A Study Guide to a Nanobody Binder, One Substitution at a Time

The target is a pyridoxamine 5'-phosphate oxidase N-terminal domain-containing protein, and the binder is a nanobody, a single antibody domain that makes most of its contacts through three loops, CDR1 to CDR3. Everything below, structures and outcomes alike, is what a structure prediction model expects rather than what anyone has measured, and real binding may differ. Residues are numbered sequentially along each chain shown.

Target sequence: MDRSALIEYVREHGDAVVSTIGPDGAPQSAYLSITATDLGEFVFNARGGSRKIANLRRDPRIAVVIGGHDKTTLQAQGEAEVLEPGSAEAARCAGAYAAAFPWFGESLTKTEFELVRVSLRWARYGDYREGPPVSVEVDLS
Starting binder sequence: DVQLQASGGGSVQAGGSLRLSCVASQNISRFNSMGWYRQVPGSQRERVALIYYGIQIYAGSVEGRFTISRDNAKNSIYLQMNNLKPEDSAVYYCRAKRDDDYWGQGTQVTVSS

Co-folded model of the target and the binder:
């Protein structure tokens, strides 16, 4: 699996479990909508007052799991940035998220959302649907 | 503490245009979401247009007719409203937020047929 296939996989699945580091060092997990930019960055948002935003501002390390119910899985690890307005990264990530989730504009009327960019350090793809199981590291280059 | 001042409302014939302005008392580059909402008496306030991290997002009823823009140097956002319809008549409010949530006092738009 190369970076282009990774992007396609994430966009087609659209959901993830993300894991962040709590204040006591314990893992905390959340289910959310996720997409990828054309550069292979993962993008999600969360309420500004959420535990995951507080955790990521303290410790940027993040793990992501996508898939599972179709006997495929993607595991990823990296560092998250809670984006600031006015950067090229913020515009790219906001554009990708709005394109993936057309309903998002109405969600913004109800609450504030922080935008999160994940830079991947490592990822692994698993396919257990047919034949011998496949488990390969993603070529992130 | 941030104050938002909305202006530019008025009366116009159907098919006409108006430009709303909203000036902030502080640097608007700190907000991740700014936008325009509208309200008719007896109804809830509805989203018209937002700028979220630099991306414009419109309600379906105004897409193609309204354009939101931002000028950081003037601490302002704008709403260009073209091809106005009677159903666009409302009080228009600007909003700016990130951690805190700020609203302007509103400006009346009235579109006659």
């Amino acid at each position: 699996m190369d970076r282009s296939a990774l992007i396609e996989y994430v966009r087609e699945h659209g959901d993830a479990v993300v894991s962040t580091i709590g204040p006591d060092g314990a893992p905390q997990s959340a289910y959310l909508s996720i997409t990828a930019t054309d550069l292979g960055e993962f993008v999600f948002n969360a309420r500004g007052g959420s535990r995951k935003i507080a955790n990521l501002r303290r410790d940027p390390r993040i793990a992501v799991v996508i898939g599972g119910h179709d006997k495929t899985t993607l595991q990823a690890q990296g560092e998250a940035e809670v984006l600031e307005p006015g950067s090229a990264e913020a515009a790219r990530c906001a554009g990708a998220y709005a394109a993936a989730f057309p309903w998002f504009g109405e969600s913004l009327t109800k609450t504030e959302f922080e935008l999160v960019r994940v830079s991947l350090r490592w990822a692994r793809y698993g396919d257990y649907r047919e034949g011998p199981p496949v488990s390969v590291e993603v070529d992130l280059s | 503490d941030v104050q938002l001042q909305a202006s530019g409302g008025g009366s116009v014939q159907a098919g006409g245009s108006l430009r709303l302005s909203c000036v902030a008392s502080q640097n608007i580059s700190r907000f991740n979401s700014m936008g325009w909402y509208r309200q008719v008496p007896g109804s809830q306030r509805e989203r018209v247009a937002l700028i979220y991290y630099g991306i414009q997002i419109y309600a379906g009823s105004v897409e193609g007719r309204f354009t939101i823009s931002r000028d950081n140097a003037k601490n302002s956002i704008y709403l260009q409203m073209n091809n106005l319809k009677p159903e666009d008549s409302a009080v228009y409010y600007c909003r700016a937020k990130r951690d805190d949530d700020y609203w302007g006092q509103g400006t009346q738009v009235t579109v006659s047929s």

In the starting pose, CDR2 lies over a mostly greasy patch of the target. Binder Leu50 and Tyr52 rest on target Leu108, Ile55 sits against target Ala94 and Gly95, and the side chain of Tyr53 hydrogen-bonds to the backbone of target Leu83 and Leu115. CDR3 faces acidic ground: binder Arg98 forms salt bridges with target Glu84 and Glu114. From the framework, binder Arg47 pairs with target Glu106.

Each candidate below is compared with the working design, which is the starting design at first and is replaced whenever a candidate is predicted to be better. Try to answer before reading each prediction.

1. Is the pair Ile57Phe and Asp100Gly an upgrade? Binder Ile57, in CDR2, makes only slight contact with target Gly105 and Leu108. Binder Asp100, in CDR3, just grazes target Glu112.
Prediction: Yes, an upgrade, and a large one; both substitutions enter the working design. Phe57 now lies against target Ala98, Gly105 and Leu108, while Gly100 still only grazes Glu112. A broad aromatic ring probably covers this greasy surface better, and losing a negative charge near a glutamate may also help, but the pair cannot show which matters more.

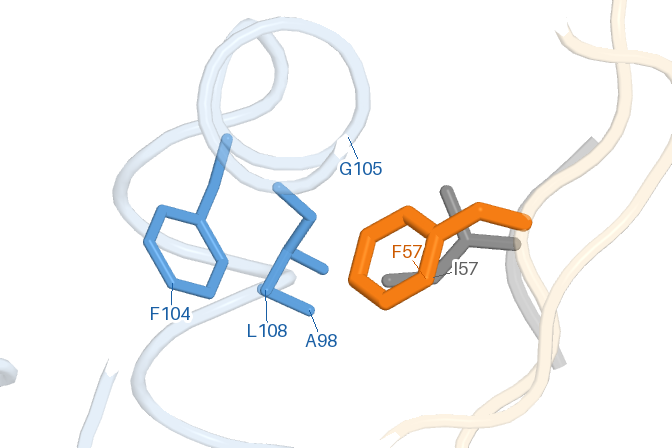
Close-up of Ile57Phe, with the old side chain in gray, the new one in orange and target residues Ala98, Phe104, Gly105 and Leu108 in blue. Here and below, any dashes link polar atoms that lie close in one sampled model; only those that persist from model to model count as bonds in the text.

2. What's the likely effect of Ser33Phe together with Asp99Gly? Binder Ser33, in CDR1, has no lasting contact with the target. Binder Asp99, in CDR3, hydrogen-bonds through its backbone to target Glu112, with its own negative charge close to Glu112 and Glu114.
Prediction: Likely a gain in binding, of plain size; both are carried forward. Phe33 now rests on target Leu108, and Gly99 keeps the backbone hydrogen bond to Glu112. The likely reasons are added greasy contact and relief of charge repulsion, though their shares cannot be separated.

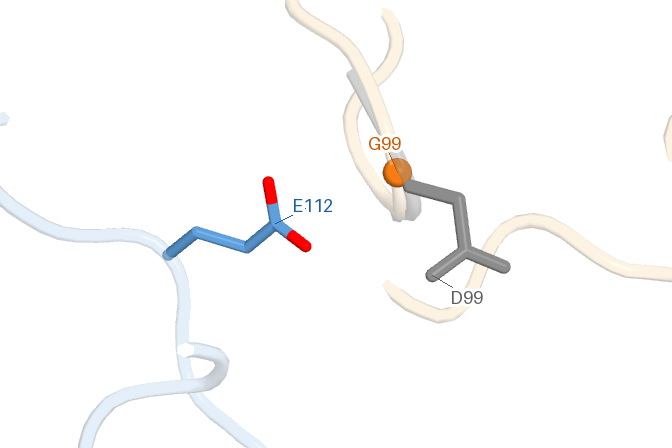
Close-up of Asp99Gly beside target residue Glu112.

3. If you have a moment, could you check whether Ser29Tyr with Gly99Thr gives the target a stronger partner than the working design? Binder Ser29, in CDR1, only brushes target Pro85. Binder Gly99 holds its backbone hydrogen bond to target Glu112.
Prediction: No, a plainly weaker one, so the working design stays as it was. Tyr29 still only brushes Pro85. Thr99 loses the hydrogen bond to Glu112, and the neighboring Gly100 makes one instead. Threonine's added bulk may disturb this tight stretch of loop, but Tyr29 could share the blame.

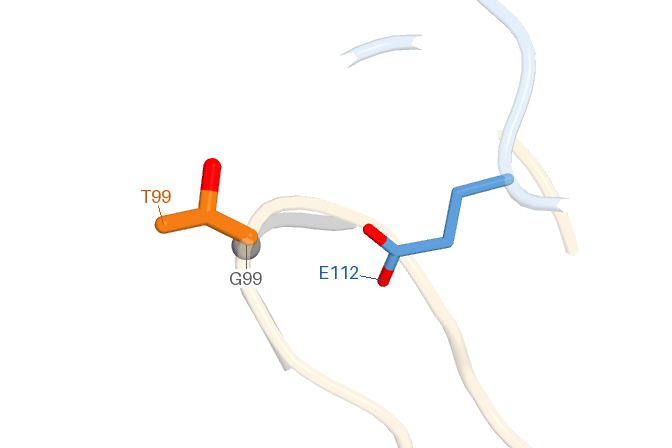
Close-up of Gly99Thr beside target residue Glu112.

4. Tell me whether Arg98Lys is predicted to leave the binder binding the target better or worse than the working design. Binder Arg98, in CDR3, forms salt bridges with target Glu84 and Glu114 and hydrogen-bonds to the backbone of Leu83, despite having the like-charged target Arg57 nearby.
Prediction: Worse, by a large margin; the substitution is dropped. Lys98 keeps the positive charge but loses all of those contacts and merely grazes target Glu112. Charge alone is apparently not enough here, and arginine's larger head, with more ways to hydrogen-bond, probably matters.

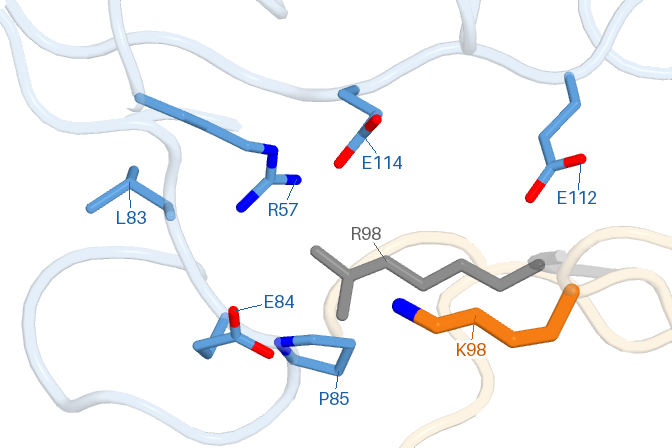
Close-up of Arg98Lys, with target residues Arg57, Leu83, Glu84, Pro85, Glu112 and Glu114.

5. Imagine a version of this binder that differs from the working design only by Phe33Leu. How would its predicted affinity for the target compare? Binder Phe33, in CDR1, rests on target Leu108.
Prediction: Higher affinity than the reference, by a plain margin; Leu33 joins the working design. It keeps the contact with Leu108, while binder Arg47 now touches target Gly105 and binder Lys97 touches Glu112. A smaller greasy side chain may simply fit better here.

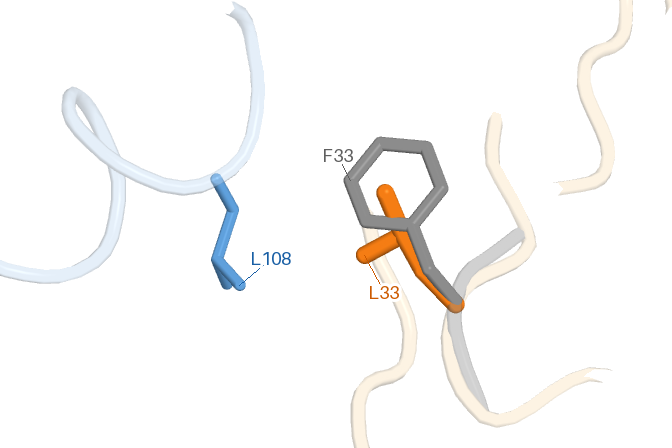
Close-up of Phe33Leu beside target residue Leu108.

6. Is Tyr52Glu an upgrade? Binder Tyr52, in CDR2, hydrogen-bonds to target Asn45 and lies against Asn45, Phe104, Leu108 and Phe113.
Prediction: No, a large downgrade, and Tyr52 stays. The model cannot settle on a reliable placement for Glu52, so no new contacts can be read. A charged side chain without a ring is probably a poor match for such greasy neighbors.

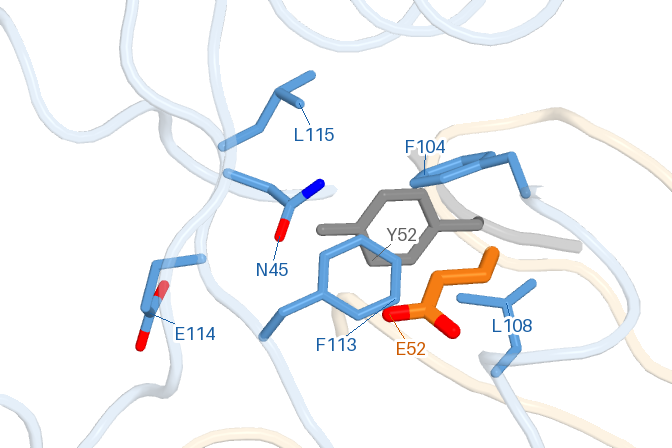
Close-up of Tyr52Glu, with target residues Asn45, Phe104, Leu108, Phe113, Glu114 and Leu115.

7. What's the likely effect of Tyr52Ser plus Tyr53Val? Binder Tyr52 has the contacts just described. Its neighbor Tyr53 hydrogen-bonds to the backbone of target Leu83 and Leu115 and lies against Leu83, Glu84, Pro85 and Leu115.
Prediction: Likely a large loss in binding; neither is kept. The whole binder shifts. Ser52 reaches only target Leu108, and Val53 moves to Pro85, Ala94, Leu108 and Phe113. The pair gives up two aromatic rings and their hydrogen bonds, which probably explains the loss, though not how it divides between them.

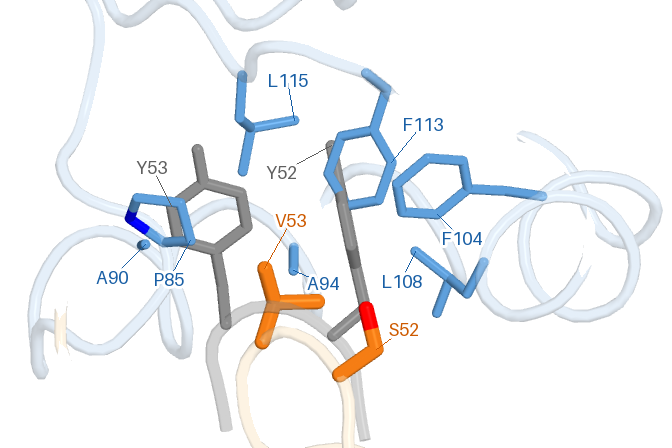
Close-up of Tyr53Val and Tyr52Ser, with target residues Pro85, Ala90, Ala94, Phe104, Leu108, Phe113 and Leu115.

8. Could you judge, if time allows, whether Leu33Ser with Arg98Asp makes a stronger partner for the target than the working design? Binder Leu33 rests on target Leu108, and binder Arg98 holds its salt bridges to Glu84 and Glu114.
Prediction: No, a much weaker one, and the working design stands. Ser33 has no lasting contact, and Asp98 only grazes target Glu112. Placing a negative charge among glutamates is a likely cause, with the lost greasy contact at position 33 a possible contributor.

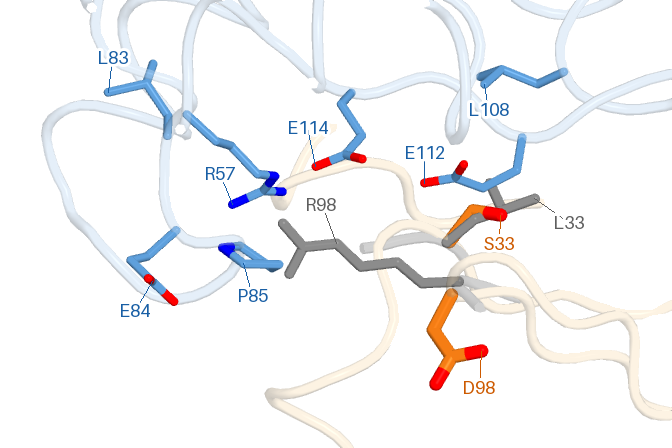
Close-up of Arg98Asp and Leu33Ser, with target residues Arg57, Leu83, Glu84, Pro85, Leu108, Glu112 and Glu114.

9. Tell me whether Tyr52Trp is expected to leave the binder binding the target better or worse than the working design. Tyr52 hydrogen-bonds to target Asn45 and nestles among Phe104, Leu108 and Phe113.
Prediction: Worse, plainly though not drastically; tyrosine remains. Trp52 touches more of the target, adding Tyr97 and Leu115 and a hydrogen bond to the backbone of Phe113, but it loses the one to Asn45. That loss, or the extra bulk, may outweigh the added contact.

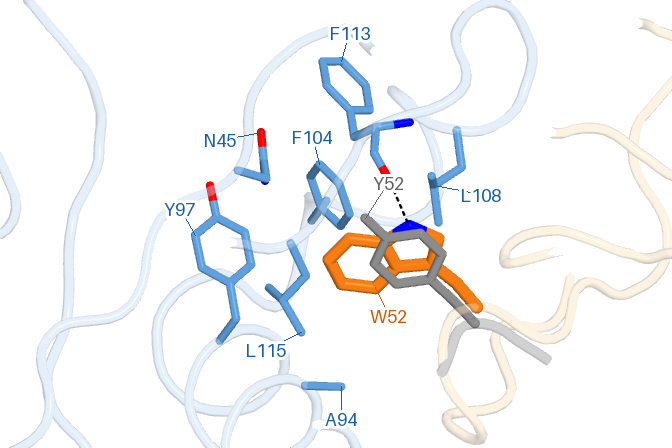
Close-up of Tyr52Trp, with target residues Asn45, Ala94, Tyr97, Phe104, Leu108, Phe113 and Leu115.

10. Imagine the working design changed only by Tyr52Ile and Tyr53Ile. How would its predicted affinity for the target compare? The two tyrosines supply hydrogen bonds to target Asn45, Leu83 and Leu115 as well as broad greasy contact.
Prediction: Far lower affinity than the reference; both tyrosines stay. The binder shifts again, with Ile52 against target Leu108 and Thr109 and Ile53 against Ala90 and Leu108. Isoleucine is greasy, but its side chain cannot hydrogen-bond, which probably accounts for part of the loss.

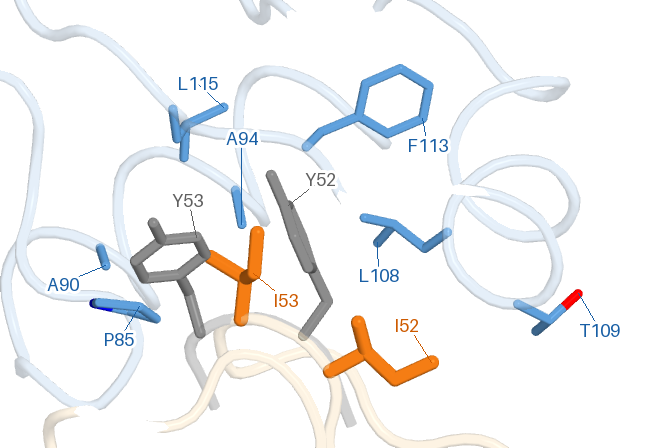
Close-up of Tyr53Ile and Tyr52Ile, with target residues Pro85, Ala90, Ala94, Leu108, Thr109, Phe113 and Leu115.

11. Is Ile55Leu an upgrade? Binder Ile55, in CDR2, sits against target Ala94 and Gly95.
Prediction: No, a large downgrade, so isoleucine remains. Leu55 touches the same two residues, yet binder Leu33 and Tyr37 lose their contacts with target Leu108 and Thr109. The local contacts do not explain this; the different branching of leucine may fit less well.

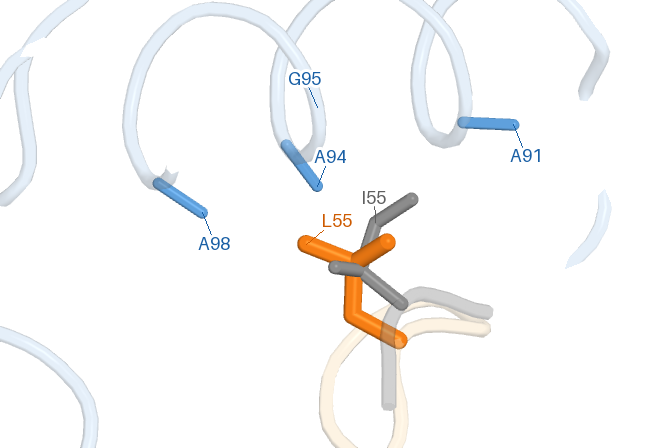
Close-up of Ile55Leu, with target residues Ala91, Ala94, Gly95 and Ala98.

12. What's the likely effect of Arg30Leu combined with Arg98Leu? Binder Arg30, in CDR1, only skims target Pro85, whereas Arg98 bridges target Glu84 and Glu114.
Prediction: Likely a large loss in binding, and neither is adopted. Leu30 still skims Pro85, but Leu98 has no lasting contact, and binder Lys97 loses its hydrogen bonds to the backbone of target Leu108 and Thr111. An uncharged side chain cannot form salt bridges, so position 98 is the likelier culprit, though the pair does not prove it.

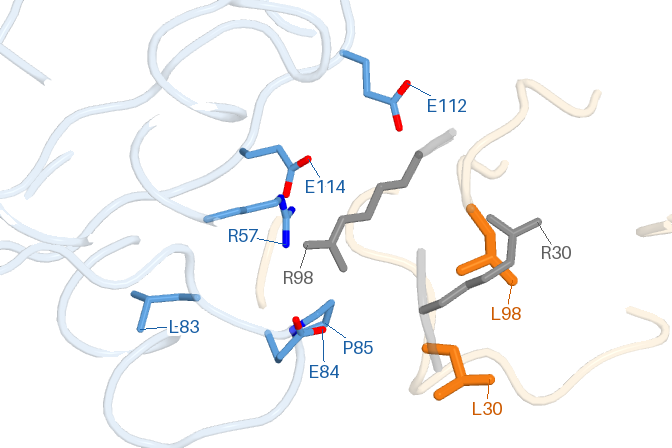
Close-up of Arg98Leu and Arg30Leu, with target residues Arg57, Leu83, Glu84, Pro85, Glu112 and Glu114.

13. When you have time, could you say whether Arg95Lys with Gly99Ser gives the target a stronger partner than the working design? Binder Arg95, in CDR3, hydrogen-bonds to the backbone of target Thr109, and Gly99 bonds through its backbone to Glu112.
Prediction: No, a much weaker one, and both original residues stay. Lys95 has no lasting contact, while Ser99 keeps the bond to Glu112. Losing arginine's hydrogen bond is a plausible cause, but the serine cannot be cleared.

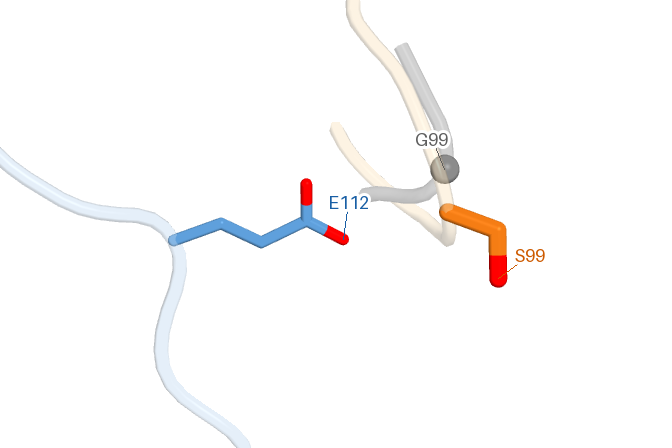
Close-up of Gly99Ser beside target residue Glu112.

14. Tell me whether Tyr53Trp is predicted to leave the binder binding better or worse than the working design. Tyr53 hydrogen-bonds to the backbone of target Leu83 and Leu115 and rests on Pro85.
Prediction: Worse, by a large margin; tyrosine holds its place. Trp53 lies against target Pro85, Ala90, Phe104, Glu114 and Leu115 but makes neither hydrogen bond. Aromatic contact alone probably cannot replace them.

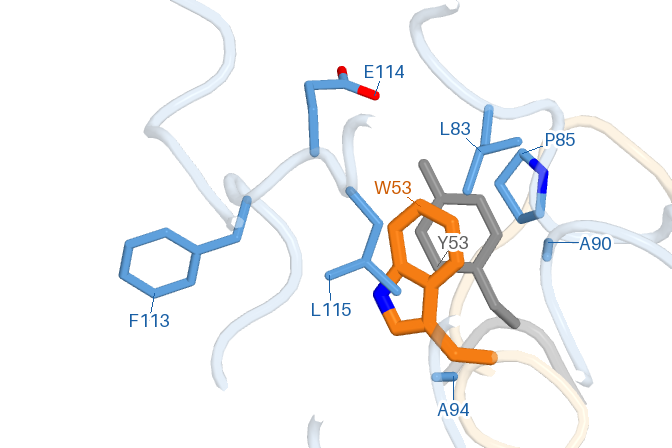
Close-up of Tyr53Trp, with target residues Leu83, Pro85, Ala90, Ala94, Phe113, Glu114 and Leu115.

15. Imagine a binder that differs from the working design only by Leu33Trp and Arg98Tyr. How would its predicted affinity compare? Leu33 rests on target Leu108, and Arg98 bridges Glu84 and Glu114.
Prediction: Far lower affinity than the reference; neither is carried on. Neither new side chain gets a trustworthy placement, so contacts cannot be compared. Tyrosine lacks arginine's positive charge, and tryptophan may be too large for position 33.

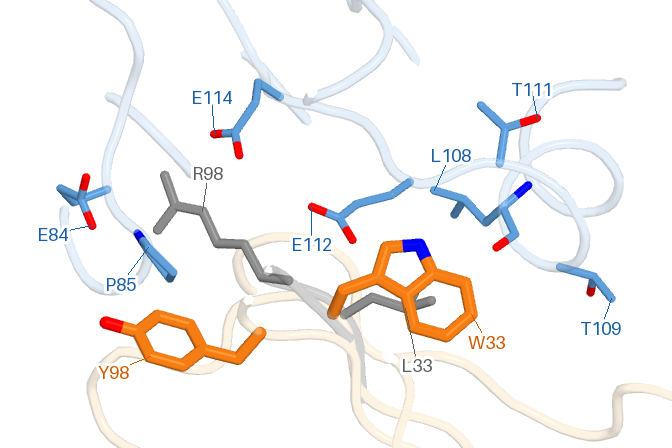
Close-up of Arg98Tyr and Leu33Trp, laid onto the earlier design's pose, with target residues Glu84, Pro85, Leu108, Thr109, Thr111, Glu112 and Glu114.

16. Is Phe31Asn an upgrade? Binder Phe31, in CDR1, makes only slight contact with target Pro85.
Prediction: No, a large downgrade, and phenylalanine stays. Asn31 touches Pro85 just as lightly, but hydrogen bonds from binder Tyr37, Lys97 and Arg98 disappear. The direct contacts do not explain so large an effect.

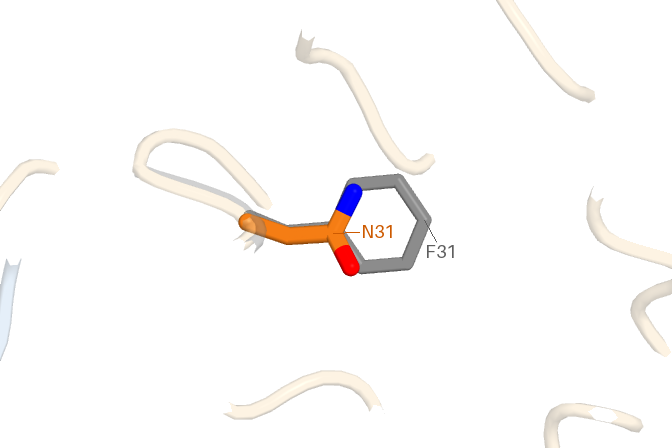
Close-up of Phe31Asn, with no target residue close enough to be drawn.

The best design overall is therefore the one reached with Phe33Leu. It differs from the starting design by Ser33Leu, Ile57Phe, Asp99Gly and Asp100Gly, and is predicted to bind far better.

Final binder sequence: DVQLQASGGGSVQAGGSLRLSCVASQNISRFNLMGWYRQVPGSQRERVALIYYGIQFYAGSVEGRFTISRDNAKNSIYLQMNNLKPEDSAVYYCRAKRGGDYWGQGTQVTVSS

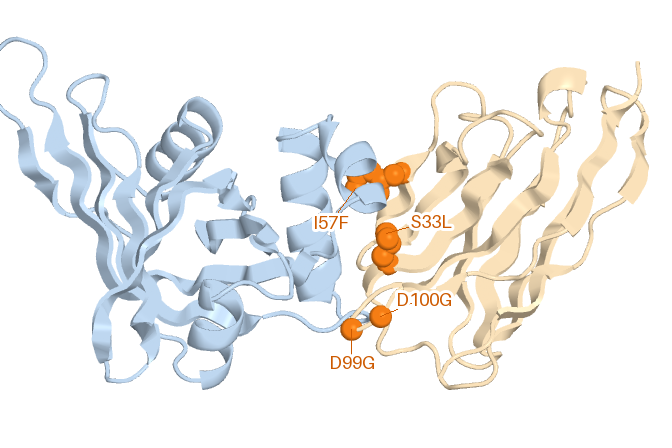
The whole final complex, with the target in pale blue, the binder in pale orange and the side chains that differ from the start as orange spheres.

What does this target want from a binder? The predictions favor tyrosine at binder positions 52 and 53, where an aromatic ring and a hydrogen bond work together. At 52, tryptophan alone is worse and glutamate far worse; at 53, tryptophan alone is far worse. The serine, valine and isoleucine swaps, tried only in pairs, point the same way.

At position 98, arginine is favored to meet target Glu84 and Glu114. Lysine fails by itself, and aspartate, leucine and tyrosine fail in company. Arginine at 95 also looks worth keeping, though its only test came with a change at 99.

Against target Leu108, the predictions favor a mid-sized greasy side chain at 33, with leucine ahead of phenylalanine. Isoleucine is favored over leucine at 55, beside target Ala94 and Gly95. Phenylalanine at 57 and glycine at 100 arrived together, so their separate value is open. Phenylalanine at 31 seems to matter for reasons the contacts do not show.

Near target Glu112, glycine at 99 is the best choice seen, although every change there had a partner. Above all, the predictions advise against negative charge facing the target's glutamates, and against trading a hydrogen-bonding side chain for one that offers only bulk or grease.